# Tuning a nanobody against an IscR family regulator

Our target is a DNA-binding IscR family transcriptional regulator from Demequina lutea.

Target sequence: MDALTAPTHRDALRVAALAGDDGVTAGSLSSELKATRAHMLNVLNELETQGFVKGTPAKGRRRPGVGTVYRIQLAKVYAALDELRAWLTGEGEPVSPARETRQTQKGDLS

Starting nanobody: QVQLQESGGGLVQAGGSLRLSCAASGRSVSTFTMGWYRQAPGKERELVATIGTLGNTDYADSVRGRFTIARDNAKNTVYLQMNSLNPEDTAVYYCNAIPLNSDDGERYNYWGQGTQVTVSS

Modelled complex:
Amino acid sequence: MDALTAPTHRDALRVAALAGDDGVTAGSLSSELKATRAHMLNVLNELETQGFVKGTPAKGRRRPGVGTVYRIQLAKVYAALDELRAWLTGEGEPVSPARETRQTQKGDLS
Amino acid sequence: QVQLQESGGGLVQAGGSLRLSCAASGRSVSTFTMGWYRQAPGKERELVATIGTLGNTDYADSVRGRFTIARDNAKNTVYLQMNSLNPEDTAVYYCNAIPLNSDDGERYNYWGQGTQVTVSS
Repeated sequence: MDALTAPTHRDALRVAALAGDDGVTAGSLSSELKATRAHMLNVLNELETQGFVKGTPAKGRRRPGVGTVYRIQLAKVYAALDELRAWLTGEGEPVSPARETRQTQKGDLS
Repeated sequence: QVQLQESGGGLVQAGGSLRLSCAASGRSVSTFTMGWYRQAPGKERELVATIGTLGNTDYADSVRGRFTIARDNAKNTVYLQMNSLNPEDTAVYYCNAIPLNSDDGERYNYWGQGTQVTVSS
């Protein structure tokens, strides 16, 4: 399932978005979402793999006992949401709705 | 950096109500897990209520159903509405803010100075 549509992943992204540049940890998400730290770490790893969050330190530099802070990558999230929007509307032009979306492919599913 | 200032404490008769306020400055309360703690004389400080960034709340069993925590982001303030007070609720009440990048108790918490609540029988 796409990480943007799973309920737990969406909630983790919402909290990360609220945190902004300060970022979130698996521990803070565990407390916020009433879930285990291990579950939140798995969610964060999946989001990181898809590019929706970035962890510091980077994966190869993570060590036991040193917490990772994850920061949302809004440009990546917006791009993925725009792709979903284009798929749902059956077209590929997300720009300037006042100028270009009227009268485009009326009645077709393509 | 966030600074927290509690208000609204005082003396109240058993069965009465009080509303505590925690005004924050420096940063928005919307980016913290906010909470109320209390400490009675000779006892350890205990958690009373929390409110998360998504609005989820949690309460100590001893206050559930009587106390309500709420956050007003526009006023940058957190409230604790305390109803059906009894003498065992007598304590100093502290506001607390925990950042989302905090690592399980290893990060700095922010605390207010406390406000005294005294419930007479």

Every structure and binding effect here is a model's prediction, and none has been measured.

## 1. N to G at position 109

We begin in CDR3 with N to G at position 109, numbering sequentially along the chain. By the model's reckoning, this mutant binds about as well as the running best, our starting design. Neither residue keeps hold of the target, so there is presumably little to lose. We keep N109.

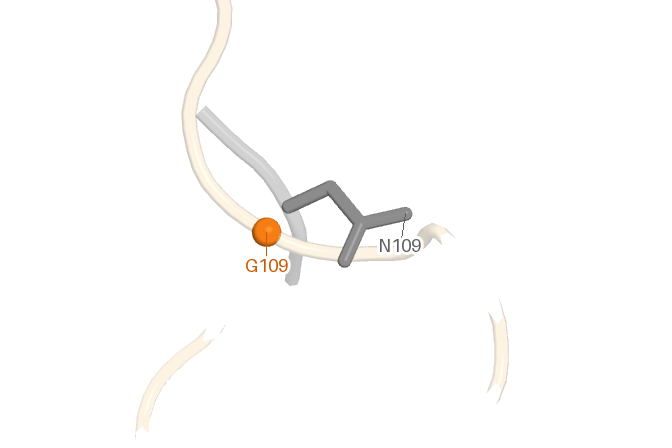
N to G at position 109, old side chain gray and new orange, with no target residue (blue in the close-ups) near enough to draw. In every panel, a dashed line is a polar contact in that particular model; a bond that most other predictions lack is treated as absent in the text.

## 2. L to V at position 54

A quick pass on L to V at position 54, in CDR2: it seems to hurt predicted binding. Leucine rests against the target's helical R14 and V15, whereas valine only grazes R14, L18 and E32. Being a carbon shorter, it probably lacks the reach.

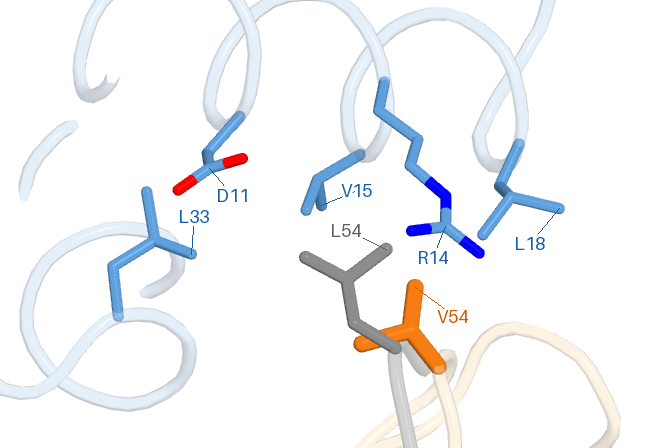
L to V at position 54, beside target D11, R14, V15, L18 and L33.

## 3. L to F at position 54

Per the model, L to F at position 54 probably lowers affinity. The ring still meets target R14 and V15. Elsewhere, the binder picks up contacts with target K34 and G67, but its L100 leaves target V24. Perhaps the extra bulk shifts the fit unfavorably.

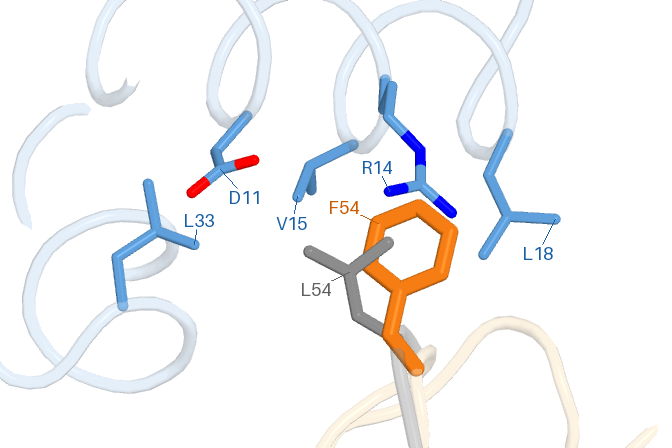
L to F at position 54, with target R14, V15 and their neighbors.

## 4. T to S at position 31

In this model, T to S at position 31 appears to leave the nanobody better at binding. In CDR1, threonine merely brushes target L18, while serine hydrogen-bonds to its backbone. Binder T53 also settles against L18, and binder L100 against target S28. Shedding a methyl may let the hydroxyl approach more closely. We carry this swap forward.

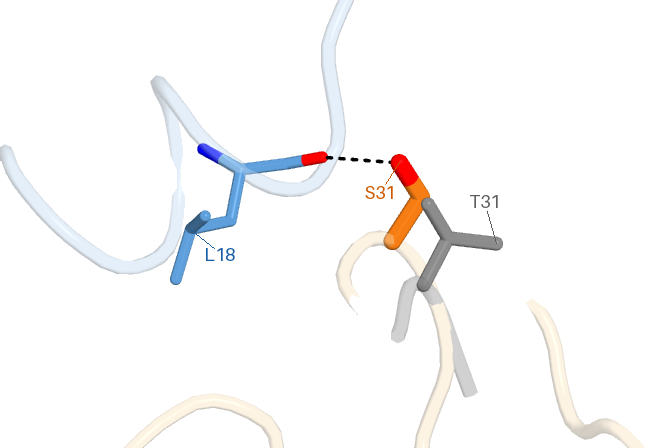
T to S at position 31, beside target L18.

## 5. L to P at position 100

Benchmarked against the running best, L to P at position 100 ranks lower for predicted binding. This CDR3 leucine nestles against target A19, V24, S28 and E32. Proline preserves the backbone hydrogen bonds to target T25 and S28, but packs only against A19 and D22. Binder S31 and T53 each lose a hydrogen bond too. The compact ring likely underfills this site.

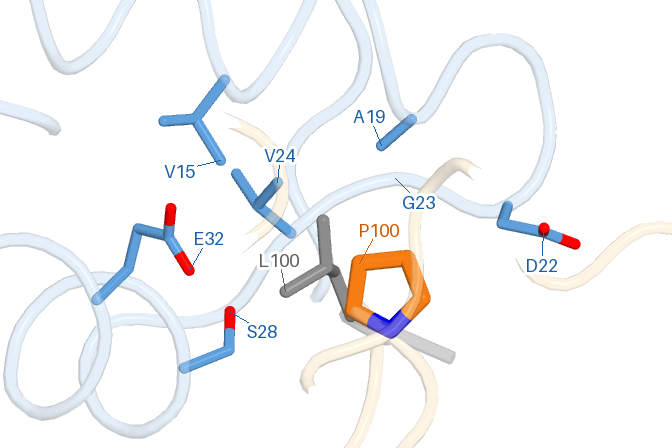
L to P at position 100, with target residues including A19, D22, V24, S28 and E32.

## 6. L to F at position 54, with binder S31

We return to L to F at position 54, now on the S31 design. By the model's reckoning, it is a far weaker binder than the running best. Leucine lies against target D11, R14 and V15, but this mutant has no reliable placement. Crowding is plausible, though we have no new contacts to check.

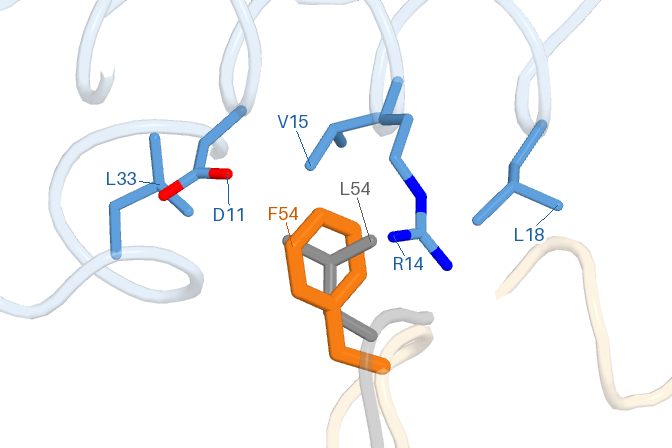
L to F at position 54, near target D11, R14, V15, L18 and L33.

## 7. L to R at position 54

A quick look at L to R at position 54: it seems to hurt predicted binding badly. The model cannot settle on a complex. We are replacing a greasy contact with a long, positive side chain near target R14, so both size and repulsion may count against it.

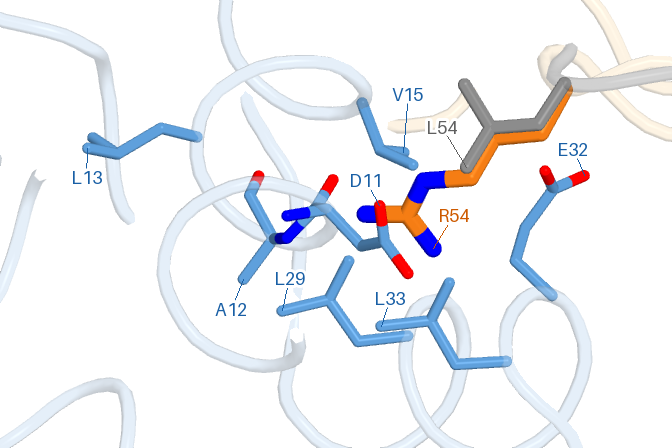
L to R at position 54, laid onto the earlier pose near target D11, V15, E32 and L33.

## 8. S to T at position 30

Per the model, S to T at position 30 probably leaves affinity about unchanged. Both residues only skim target L18, so the added methyl apparently finds little to do. S30 stays.

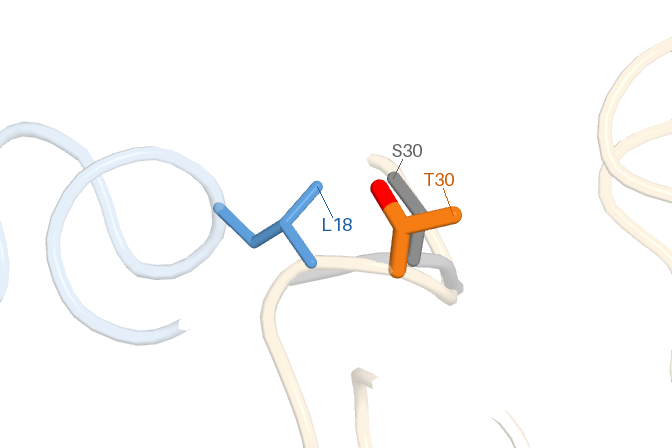
S to T at position 30, beside target L18.

## 9. L to G at position 100

In this model, L to G at position 100 appears to leave the nanobody far worse at binding, and no convincing arrangement emerges. Glycine removes the side chain that covers target A19, V24, S28 and E32. It may also loosen the backbone that pairs with target T25.

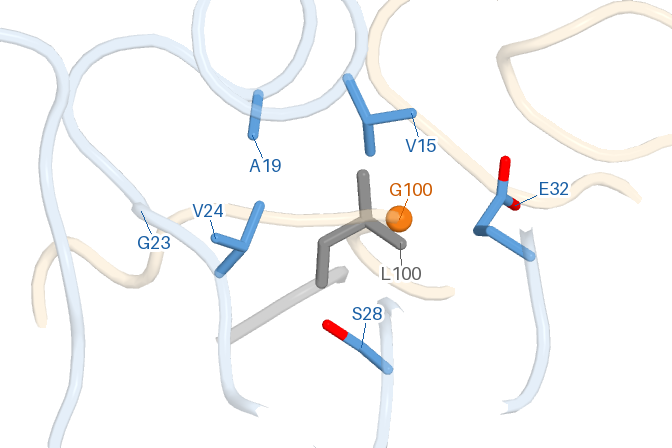
L to G at position 100, overlaid on the earlier pose near target A19, V24, S28 and E32.

## 10. F to W at position 32

Set against the running best, F to W at position 32 ranks lower for predicted binding. Either ring hardly reaches target D22, but binder T53 loses its packing with target E32, and binder L54 with target D11. The larger ring may be nudging the neighboring CDR2.

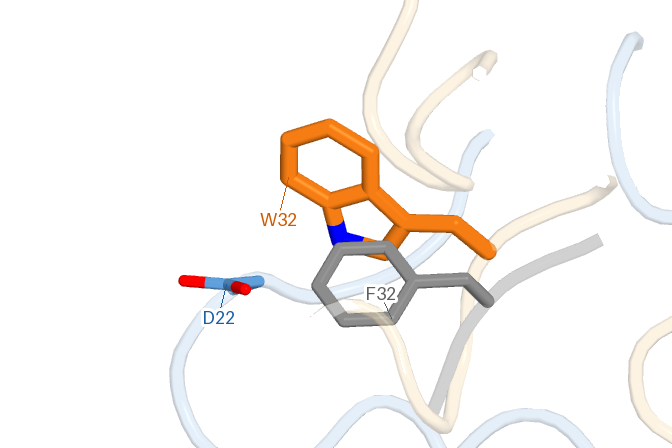
F to W at position 32, beside target D22.

## 11. S to Q at position 30

By the model's reckoning, S to Q at position 30 gives about as good a binder as the running best. Glutamine leans on target L18, which serine only grazes. Notice that an added contact need not bring a gain. We keep serine.

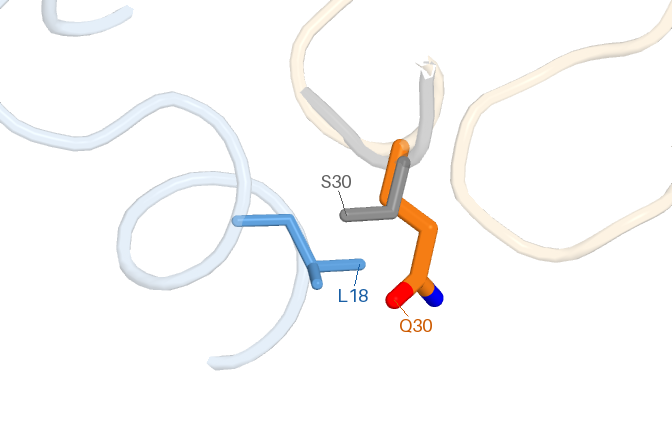
S to Q at position 30, beside target L18.

## 12. T to F at position 53

A quick pass on T to F at position 53: predicted binding seems to suffer greatly. Threonine fits against target L18 and E32, hydrogen-bonding to E32 through both side chain and backbone. The mutant cannot be placed with confidence, plausibly because it loses the hydroxyl and forces a ring into a small space.

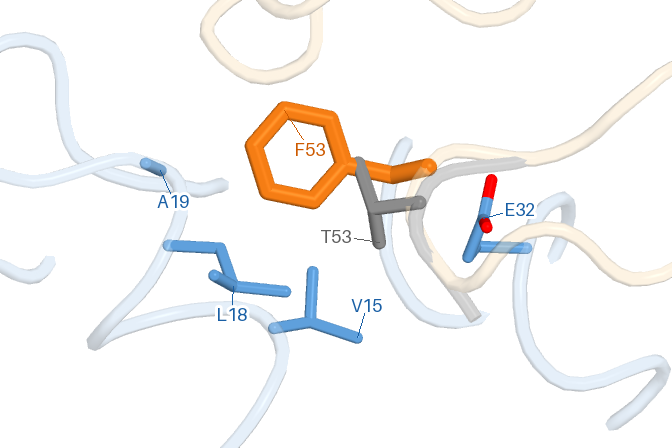
T to F at position 53, with target V15, L18, A19 and E32.

## 13. L to V at position 100

Per the model, L to V at position 100 probably lowers affinity sharply. There is no dependable complex to inspect, but being hydrophobic is apparently not enough. Valine branches close to the backbone and may fail to span the target surface from A19 to E32 as leucine does.

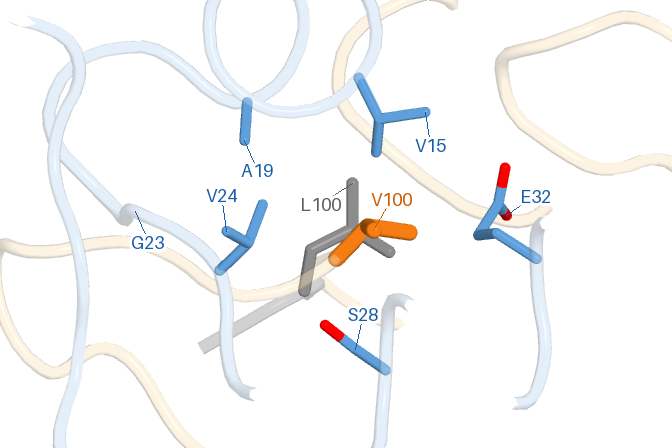
L to V at position 100, laid onto the earlier pose near target A19, V24, S28 and E32.

## 14. R to Y at position 27

In this model, R to Y at position 27 appears to leave the nanobody much worse at binding. The CDR1 arginine forms a salt bridge with target D22, which neutral tyrosine scarcely contacts. Binder T53 also comes away from target L18. The lost charge pair is the likeliest cause.

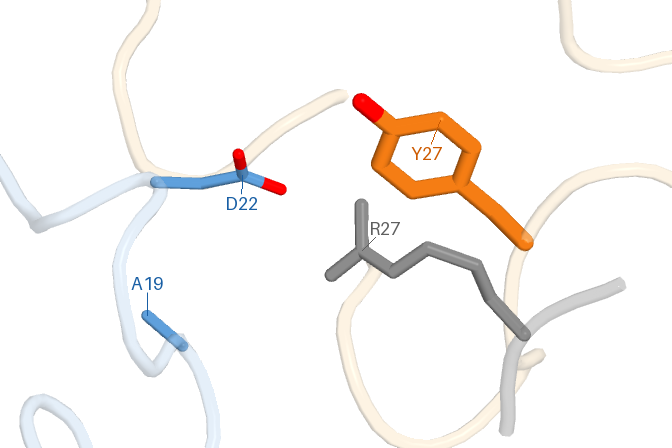
R to Y at position 27, beside target A19 and D22.

## 15. P to S at position 99

Benchmarked against the running best, P to S at position 99 ranks far lower for predicted binding, and its placement is uncertain. Proline only brushes target D22, so contacts don't explain this. Its rigid ring may hold the neighboring binder L100 in position.

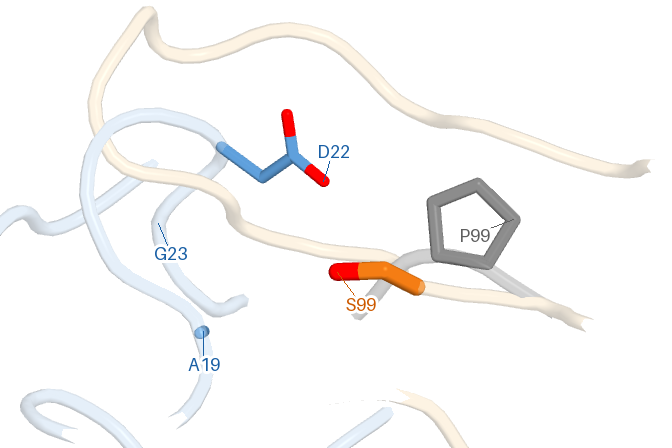
P to S at position 99, overlaid on the earlier pose near target A19, D22 and G23.

## 16. G to F at position 52

By the model's reckoning, G to F at position 52 makes a stronger binder than the running best. Glycine hardly meets target E32, while phenylalanine lies across the target's S31 and E32. Covering that helix surface seems to outweigh a lost hydrogen bond from binder N56 to the E32 backbone. This mutant becomes the running best.

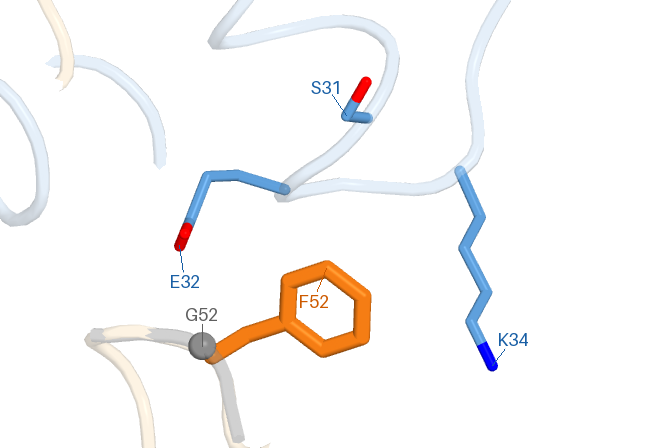
G to F at position 52, with target S31, E32 and K34.

## 17. S to T at position 30, with binder F52

A quick return to S to T at position 30: it seems neutral for predicted binding. With F52 present, either side chain still makes only glancing contact with target L18, so we leave S30 alone.

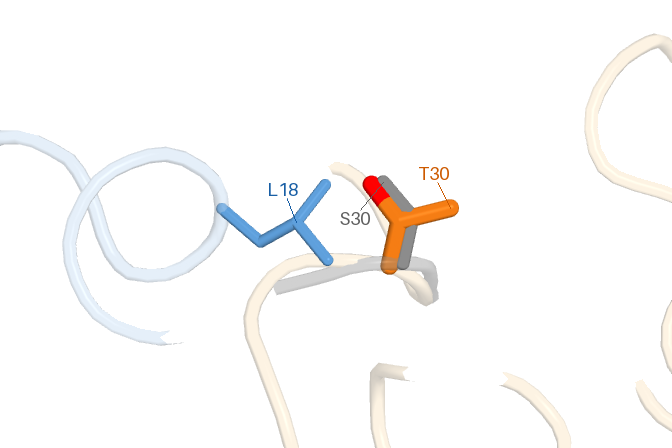
S to T at position 30, next to target L18.

## 18. L to V at position 100, with binder F52

Per the model, L to V at position 100 probably causes a large drop in affinity here too. Leucine now sits against target V15, A19, S28 and E32, and valine again yields no trustworthy complex. The packing added by F52 apparently cannot compensate.

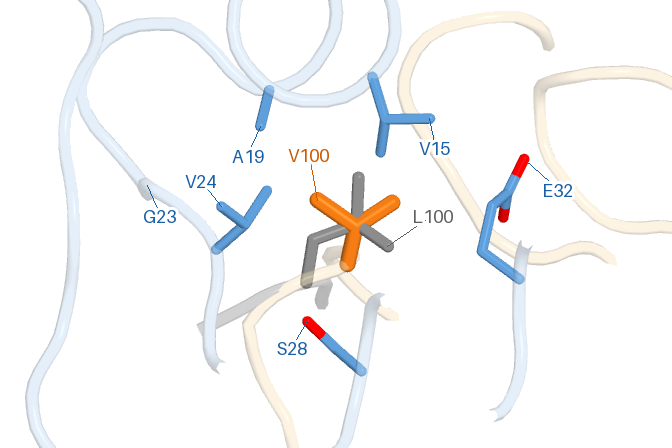
L to V at position 100, with target residues including V15, A19, S28 and E32.

## What this target wants

Our best design carries T to S at position 31 and G to F at position 52. It ranks far above the start for predicted binding, with moderate confidence in its interface.

Final sequence: QVQLQESGGGLVQAGGSLRLSCAASGRSVSSFTMGWYRQAPGKERELVATIFTLGNTDYADSVRGRFTIARDNAKNTVYLQMNSLNPEDTAVYYCNAIPLNSDDGERYNYWGQGTQVTVSS

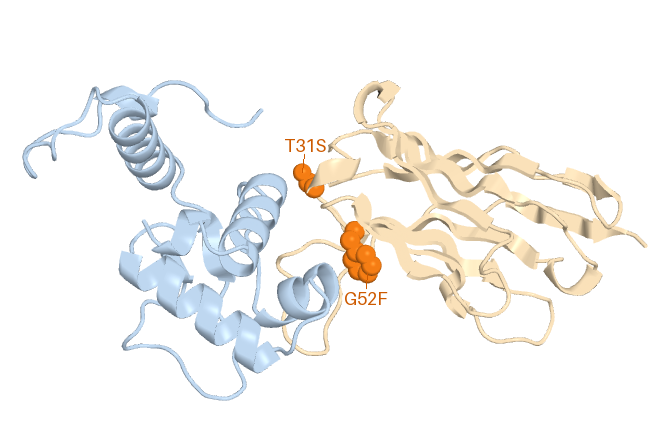
The final complex, target pale blue and binder pale orange, with the changed side chains as orange spheres.

The predictions favor leucine at binder positions 54 and 100, against the target's helices. They favor small hydroxyl residues for close hydrogen bonds: binder S31 to the backbone of target L18, and binder T53 to target E32. They also favor an aromatic ring at 52, a positive R27 opposite target D22, and proline at 99. Binder T33, N101, S102 and D104 make further modelled contacts, though no swap tests them.

In these predictions, the swaps at 30 and 109 make little difference. The moves to avoid are shortening either leucine, adding bulk or positive charge at 54, enlarging 32 or 53, removing the charge at 27, and giving up the proline at 99.